The target is a lysozyme inhibitor LprI-like N-terminal domain-containing protein from Pseudomonadota.

Target sequence: MAMKLIFGLMFFTCSLCYAESSLLDVCSPEVVDSQGVYECSKKKSKEADLELNNAYRELNDKVSVDYKADPLLGDELKSHIKKSQRAWIVLRDENCAIESFVTPSGTQAFETSMNYCIARESILRVRYLRGLKF

Starting minibinder sequence: MSLEEKLKRAMKIVDDIQALLVAMAFSLEQASEEGSSPEPEIAEEIIYHMLRILTKVYRELRRLLEREEEREEEED

This is the structural model for those sequences.
């Protein structure tokens, strides 16, 4: 009885871990070939970019709420957030180009590498944005 | 099959192999971060060596293809 309950709790917590980590997972395409890996990497990149846009919007909305009584100060904070995000996107793209440099530009391998890197880095940025306190 | 077509096929084979190696490298990177064993990190390093070799092959094939395309254009 007690061992089954403990095992059930481990399954429950593992299920929550899988849900949270699914955006960071390496692609698992149904067909493991170069095209399948590429398509999966592209999907992961698009999902991560959508989540990044959501996190950025959520952060700006939170500033609007928290600084309602002092909107000029809120605007100043939003200006920092905007500049930070624009600078970070440039940094991400260049860092991913560094990481992908081992493959020739204009190839599927290069795009696959860029997609994986962008997805990974974008999800880490989402965690940062959602963790900000002010 | 023309020389141009043979070169394009060889380049595609190299690209396909590299895409799979990239996917393996990212799997091993995640495993290295979660585990304490050195084996995934060593395997990842080997994959990057293989990628560098294959990129060298791809660039040689691309150079040959560009020369072949130039020769055919001049003949037309």
């Amino acid at each position: 009885m007690a061992m089954k309950l403990i095992f059930g709790l481990m399954f429950f917590t593992c299920s929550l871990c899988y849900a949270e980590s699914s955006l960071l997972d390496v692609c698992s395409p149904e067909v493991v070939d170069s095209q399948g890996v590429y398509e999966c990497s592209k999907k992961k990149s698009k999902e991560a970019d959508l989540e990044l846009n959501n996190a950025y919007r959520e952060l700006n909305d939170k500033v609007s709420v928290d600084y309602k009584a002092d909107p000029l100060l809120g605007d100043e904070l939003k200006s920092h957030i905007k500049k930070s995000q624009r600078a970070w996107i440039v940094l991400r793209d260049e860092n991913c180009a560094i990481e992908s440099f081992v493959t020739p530009s204009g190839t599927q391998a290069f795009e696959t590498s860029m997609n994986y890197c962008i997805a990974r880095e974008s999800i880490l940025r989402v965690r940062y944005l959602r963790g900000l306190k002010f | 099959m023309s020389l141009e077509e043979k070169l394009k096929r060889a380049m595609k084979i190299v690209d396909d192999i590299q895409a799979l190696l990239v996917a393996m490298a990212f799997s091993l990177e995640q495993a290295s971060e979660e585990g304490s064993s050195p084996e995934p990190e060593i395997a990842e390093e080997i994959i990057y060596h293989m990628l560098r070799i294959l990129t060298k092959v791809y660039r040689e094939l691309r150079r040959l293809l560009e020369r072949e395309e130039e020769r055919e254009e001049e003949e037309d």

All structures and effects on binding described here are computed predictions, not measurements.

## Design 1: positions 18, 27 and 30

With p.Gln18His/p.Ser27Ala/p.Gln30Glu, the binder ranks lower than the starting sequence, which remains the current lead. All three positions lie in binder helix 1 and originally only graze the target: Gln18 near Val102 to Pro104 and Ala109, Ser27 near Val26, and Gln30 near Leu24 to Val26. The mutant cannot be placed reliably, so contacts do not explain the decline.

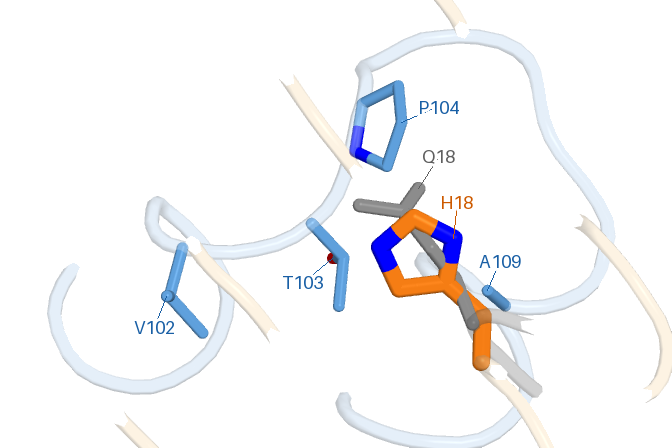
Binder p.Gln18His beside target Val102, Thr103, Pro104 and Ala109, with the old side chain gray, the new one orange and target residues blue. The close-ups each come from a single predicted structure, whose polar contacts are dashed; only those that persist from model to model count as bonds in the text.

## Design 2: positions 19 and 59

The pair p.Ala19Val/p.Arg59Tyr ranks higher and becomes the current lead. In helix 1, Val19 keeps alanine's contacts with target Ser34 and Ala109 and also reaches Val37 and Gln108, although binder Ala23 loses Val37. In helix 2, Tyr59 rests against target Pro104, whereas arginine had no stable partner. Both mutations add nonpolar contact, and either could account for the gain.

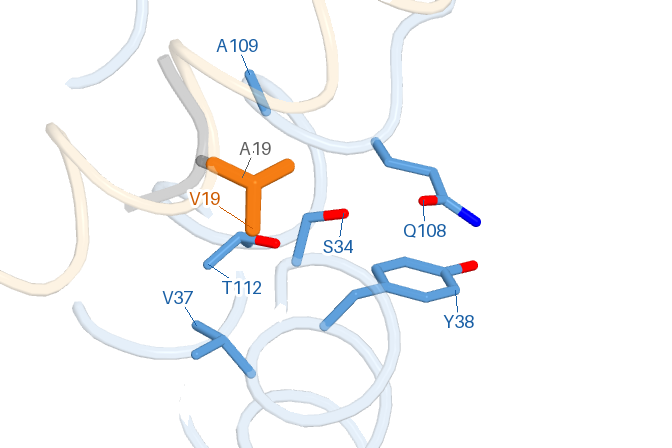
Binder p.Ala19Val among target Ser34, Val37, Gln108 and Ala109.

## Design 3: positions 15, 16 and 26

Introducing p.Asp15Met/p.Asp16Tyr/p.Phe26Gln ranks the binder far lower. Met15 still lies against target Thr107 and Gln108 but cannot reproduce aspartate's hydrogen bonds to the backbone of Gln108 and Ala109. Tyr16 holds target Ser34 through a backbone hydrogen bond, and Gln26 meets target Tyr116 without an aromatic ring. Binder Lys12 also loses its hydrogen bond to target Gln108, and binder Glu29 its salt bridge to Arg120. The missing Asp15 bonds are a plausible cause, though not an isolated one.

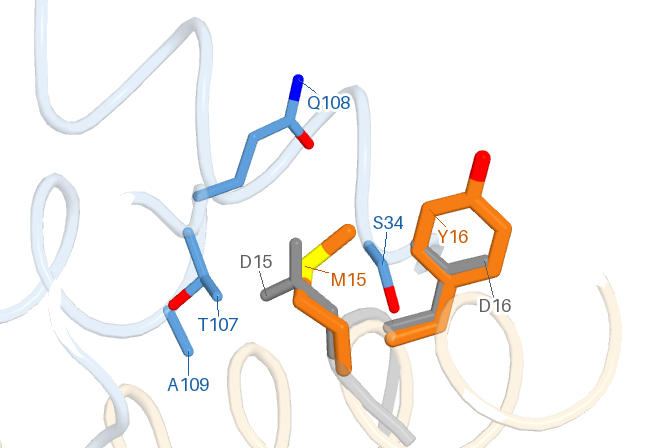
Binder p.Asp15Met/p.Asp16Tyr near target Ser34, Thr107, Gln108 and Ala109.

## Design 4: positions 15, 19 and 58

The combination p.Asp15Trp/p.Val19Thr/p.Tyr58Leu ranks far below the current lead. It replaces the backbone-binding aspartate with a bulky ring, makes position 19 more polar, and removes the helix 2 tyrosine that covers target Pro104 and Thr107. No dependable pose emerges to show which change matters most.

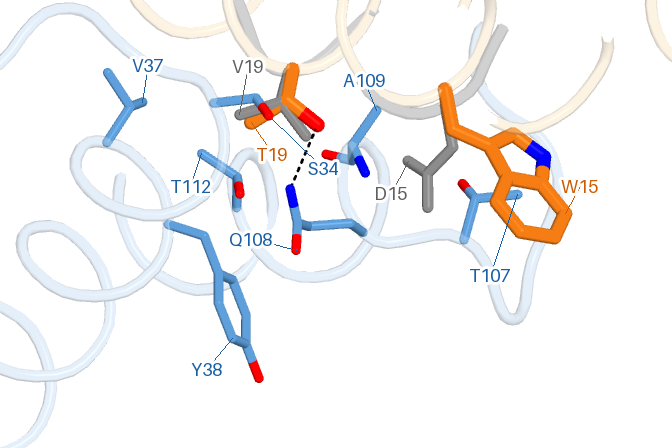
Binder p.Asp15Trp/p.Val19Thr with target Ser34, Val37 and Thr107 to Ala109.

## Design 5: positions 15, 18 and 62

A large drop in rank follows p.Asp15Thr/p.Gln18Asp/p.Arg62Thr, and the pose is again uncertain. In the current lead, Gln18 is a marginal contact and helix 2's Arg62 only brushes target Ser105. Suspicion therefore falls on position 15, where threonine, although polar, lacks the carboxylate that accepts hydrogen bonds from the target backbone.

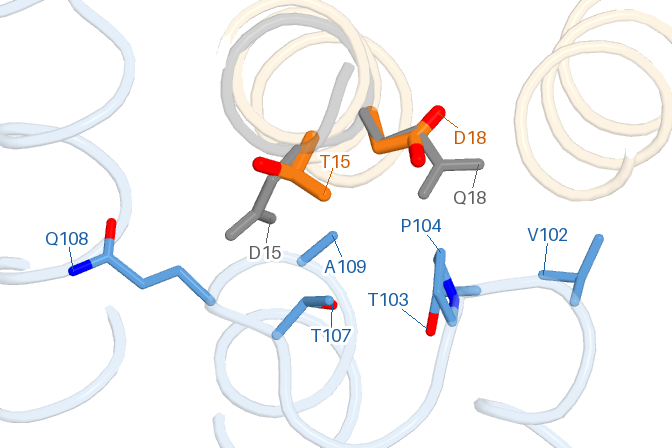
Binder p.Asp15Thr/p.Gln18Asp beside target Val102 to Pro104 and Thr107 to Ala109.

## Design 6: positions 19 and 58

The p.Val19Ser/p.Tyr58Ile design ranks lower. Ser19 forms hydrogen bonds to target Gln108 and the Ala109 backbone but gives up Val37, which binder Ala23 regains. Ile58 keeps target Pro104 and loses Thr107. Elsewhere, binder Arg62 bonds to the target's Ser105 backbone, while binder Lys12 releases Gln108. The new hydrogen bonds apparently do not repay the lost packing.

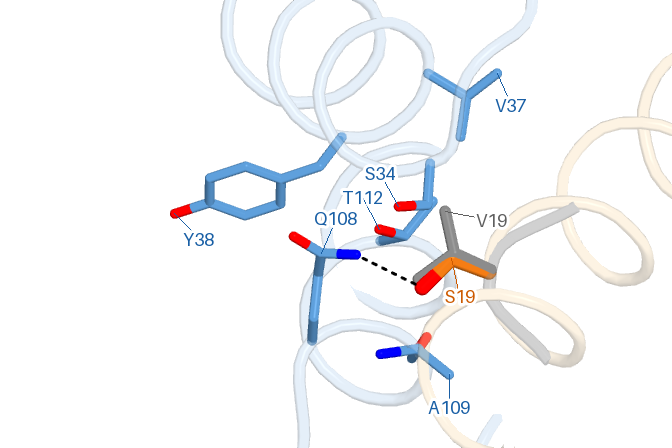
Binder p.Val19Ser among target Ser34, Val37, Gln108 and Ala109.

## Design 7: positions 51, 55 and 59

Three helix 2 mutations, p.Leu51Met/p.Thr55Met/p.Tyr59Asp, rank lower together. Met51 contacts target Val102 as leucine does, and binder Arg52 joins it there. Met55 also touches Val102 but loses threonine's hydrogen bond to that residue's backbone, and both Met55 and Asp59 leave target Pro104. Extra contact with the valine seems a poor exchange for the bond and the cover over the proline.

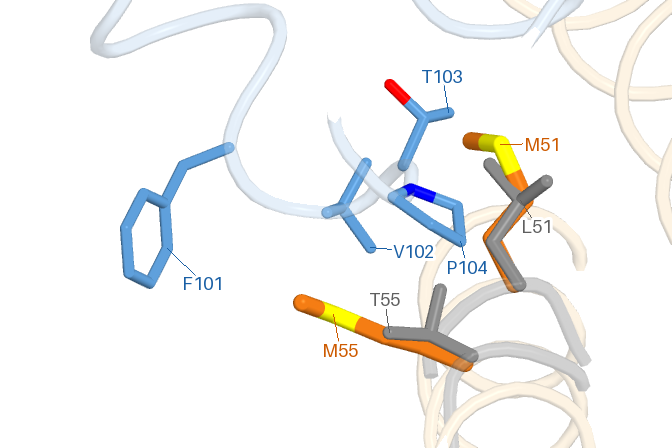
Binder p.Leu51Met/p.Thr55Met along target Phe101 to Pro104.

## Design 8: positions 18 and 52

With p.Gln18Ile/p.Arg52Trp, the rank is essentially unchanged and the current lead stays. Ile18 turns a glancing contact into packing against target Thr103, Pro104 and Ala109, while Trp52, like arginine, only skims Val102. Binder Val19 and Thr55 gain contacts too, so a fuller interface does not necessarily rank higher.

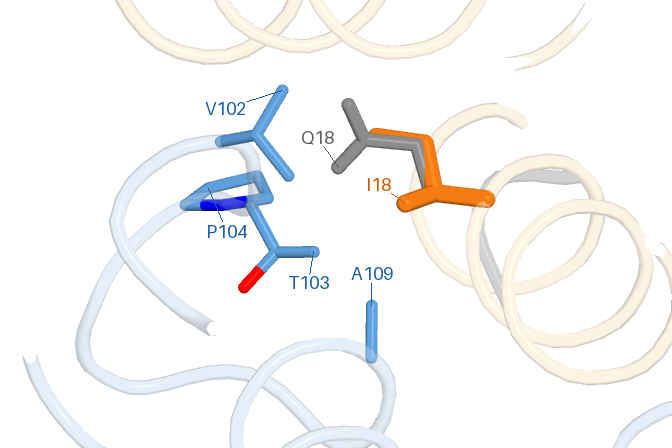
Binder p.Gln18Ile against target Val102, Thr103, Pro104 and Ala109.

## Design 9: positions 2, 16 and 29

The p.Ser2Thr/p.Asp16Leu/p.Glu29Arg design ranks higher and takes over as the current lead. Position 29, in helix 1, faces two opposite charges on the target. Glutamate pairs with Arg120 while lying close to Glu99, and arginine reverses this, pairing with Glu99 while lying close to Arg120. Leu16 stays on target Ser34, now with a backbone hydrogen bond, and loop residue 2 has no lasting contact in either form. The reversed pairing may fit better, but its contribution is not isolated.

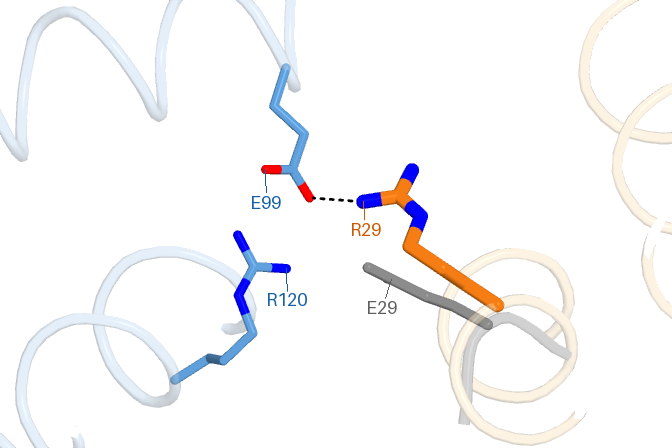
Binder p.Glu29Arg beside target Glu99 and Arg120.

## Design 10: positions 12, 15 and 29

Combining p.Lys12Ser/p.Asp15Ala/p.Arg29His gives a much lower rank. Ser12 loses the hydrogen bond to target Gln108, Ala15 retains only a faint contact with Ala109, and His29 drops the salt bridge to Glu99. Binder Gln18 settles onto target Pro104, probably too little to offset three lost polar anchors along helix 1.

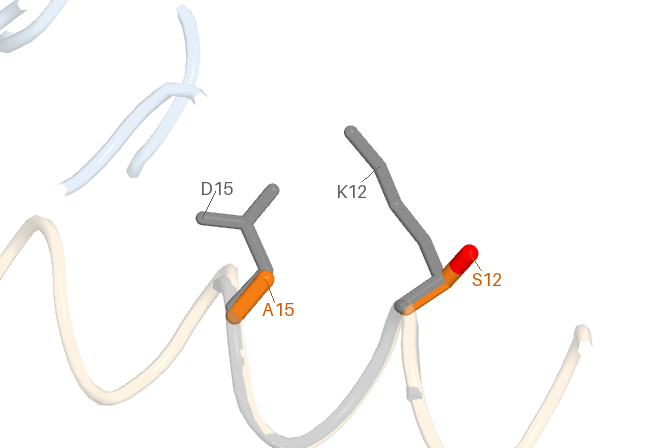
Binder p.Lys12Ser/p.Asp15Ala, with the old binder laid onto the new pose and no target residue near enough to draw.

## Design 11: positions 16, 23 and 44

Next, p.Leu16Asp/p.Ala23His/p.Glu44Gln ranks higher and is adopted as the current lead. Where Ala23 in helix 1 only rests on target Tyr116, histidine hydrogen-bonds to it and lays its ring against Val26 and Val37. Binder Phe26 gains target Ser113 and Cys117, and Asp16 restores the original hydrogen bond to Ser34. Position 44 in helix 2 stays clear of the target. His23 is the likeliest contributor, since it offers both packing and a polar partner to a site of mixed character.

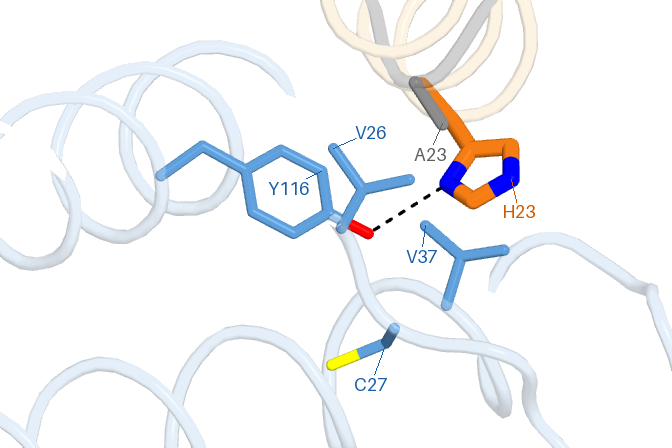
Binder p.Ala23His among target Val26, Cys27, Val37 and Tyr116.

## Design 12: positions 22, 23 and 30

The rank falls sharply with p.Val22Trp/p.His23Leu/p.Gln30His. Trp22 keeps valine's contacts with target Thr112 and Ser113, adding Tyr116 and a hydrogen bond to Ser113. Leu23, however, retains only target Val37, and His30 has no stable partner. Binder Phe26 loses Ser113 and Cys117, and binder Arg29 loses its salt bridge. The bulky tryptophan may displace this part of helix 1, though removing His23 could matter as much.

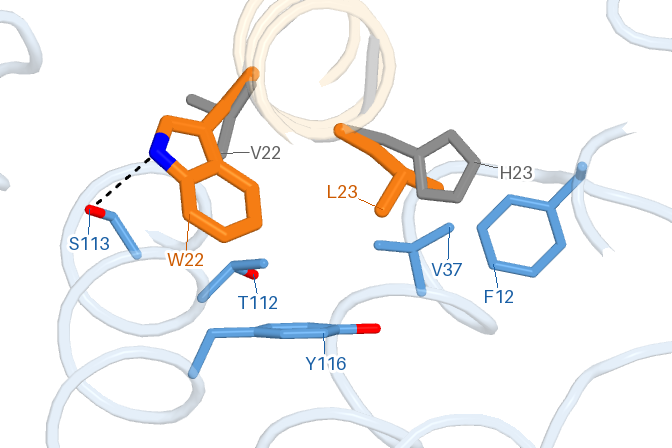
Binder p.Val22Trp/p.His23Leu near target Val37, Thr112, Ser113 and Tyr116, with the old binder laid onto the new pose.

## Design 13: positions 20, 51 and 52

For p.Leu20Phe/p.Leu51Gly/p.Arg52Tyr, the result is a far lower rank. Phe20 in helix 1 contacts target Val37 in place of leucine's Asp33 and Ser34, and binder Asp16 now bonds to Ser34 through backbone. Gly51 all but abandons target Val102, and Tyr52 does not fill in. Glycine also tends to destabilize helices, so both shape and packing may suffer.

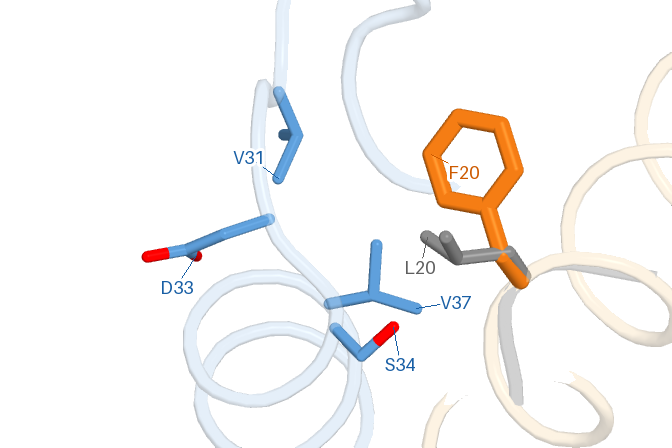
Binder p.Leu20Phe near target Val31, Asp33, Ser34 and Val37.

## Design 14: positions 16, 23 and 51

The p.Asp16Ser/p.His23Phe/p.Leu51Tyr design ranks below the current lead. Phe23 preserves the packing on target Val26 and Val37 but cannot hydrogen-bond to Tyr116. Ser16 bonds to target Ser34 with less packing, and Tyr51 extends from Val102 to Thr103. The result suggests that histidine's polar atoms matter alongside its ring, although the other mutations may contribute.

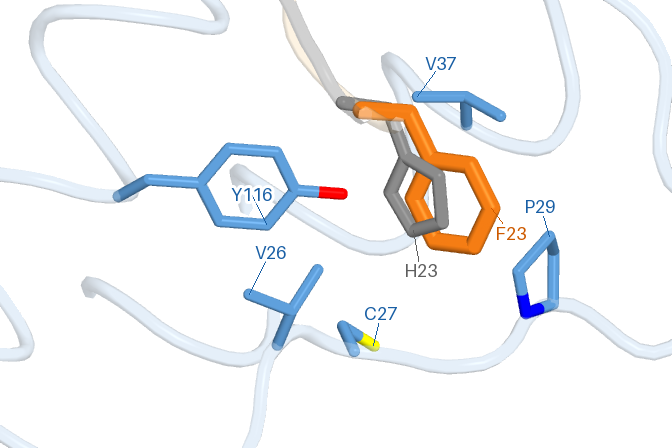
Binder p.His23Phe among target Val26, Val37 and Tyr116.

## Design 15: positions 16, 18 and 26

Little changes in rank with p.Asp16Glu/p.Gln18Glu/p.Phe26Tyr, and the current lead is kept. Tyr26 maintains the ring contacts with target Ser113, Tyr116 and Cys117 and adds a hydrogen bond to Glu99. Glu16 touches target Ser34 but loses the hydrogen bond, and Glu18 remains peripheral. The gain and loss may cancel, or both may be minor.

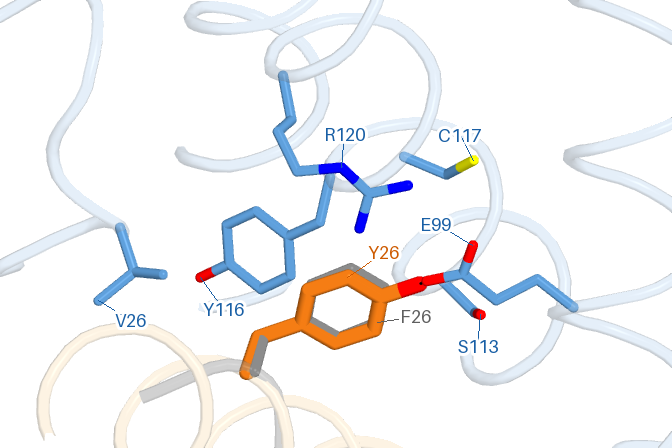
Binder p.Phe26Tyr with target Glu99, Ser113, Tyr116 and Cys117.

## Design 16: positions 27 and 42

The pair p.Ser27Gly/p.Ile42Arg ranks about level with the current lead and is not retained. Gly27 grazes target Val26 just as serine does, and position 42 in helix 2 has no steady partner before or after. Both appear to lie outside the working interface.

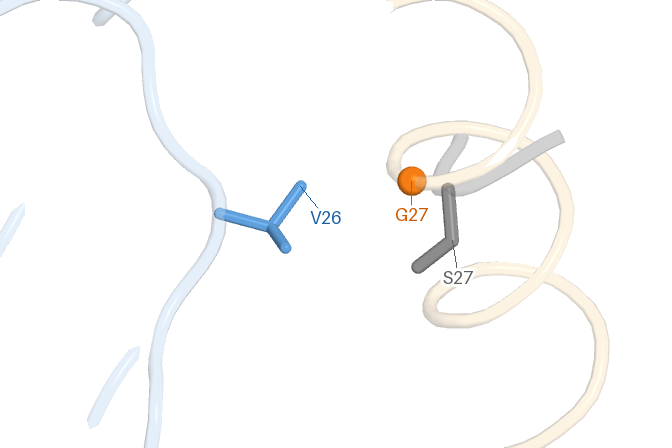
Binder p.Ser27Gly near target Val26.

## Design 17: positions 16, 26 and 55

With p.Asp16Tyr/p.Phe26Tyr/p.Thr55Phe, the binder ranks lower. Phe55 spreads over target Val102 to Pro104 but, like methionine earlier, forfeits the hydrogen bond to the Val102 backbone. Tyr26 again bonds to target Glu99, this time keeping Tyr116 but losing Ser113 and Cys117. Tyr16 holds Ser34 through a backbone hydrogen bond, and binder Lys12 loses Gln108. Since Tyr26 is tolerated in design 15, the larger residues at 16 and 55 are the likelier causes.

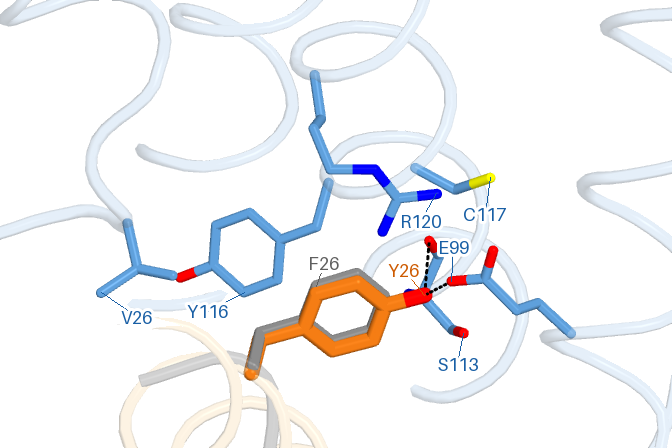
Binder p.Phe26Tyr beside target Glu99, Tyr116 and Arg120.

## What the target asks of a binder

Design 11 is the best overall, ranking far higher than the start with a confidently predicted interface. It carries p.Ser2Thr/p.Ala19Val/p.Ala23His/p.Glu29Arg/p.Glu44Gln/p.Arg59Tyr.

Final sequence: MTLEEKLKRAMKIVDDIQVLLVHMAFSLRQASEEGSSPEPEIAQEIIYHMLRILTKVYYELRRLLEREEEREEEED

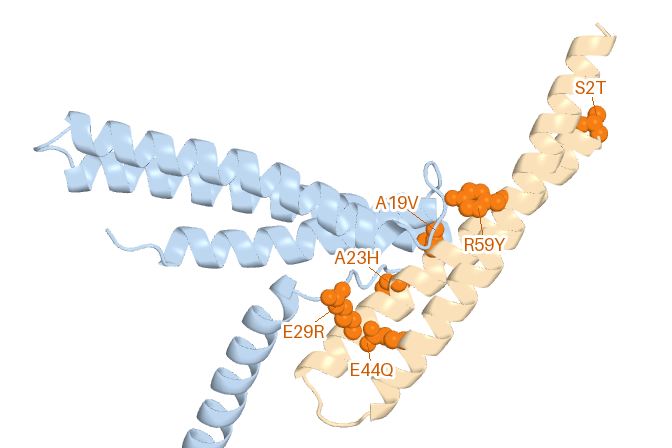
The final complex, with the target pale blue, the binder pale orange and side chains that differ from the start as orange spheres.

Although no mutation is tested alone, the predictions favor a consistent pattern. In helix 1, aspartate at 15 binds the target's Gln108 and Ala109 backbone, supported by Lys12, and every design replacing it ranks far lower. Compact nonpolar residues suit 19, 20 and 22, which cover the target around Ser34, Val37 and Thr112. Histidine at 23 combines packing with a hydrogen bond to target Tyr116. An aromatic ring at 26 lies against that same tyrosine, and arginine at 29 pairs with target Glu99. Position 16 is more permissive.

In helix 2, the predictions favor Tyr48 and Leu51 against target Val102, threonine at 55 bonding to its backbone, and tyrosines at 58 and 59 over Pro104. They argue against polar residues at 19, large rings at 20 and 22, glycine at 51, and above all trading the hydrogen bonds of Asp15, His23 or Thr55 for nonpolar bulk.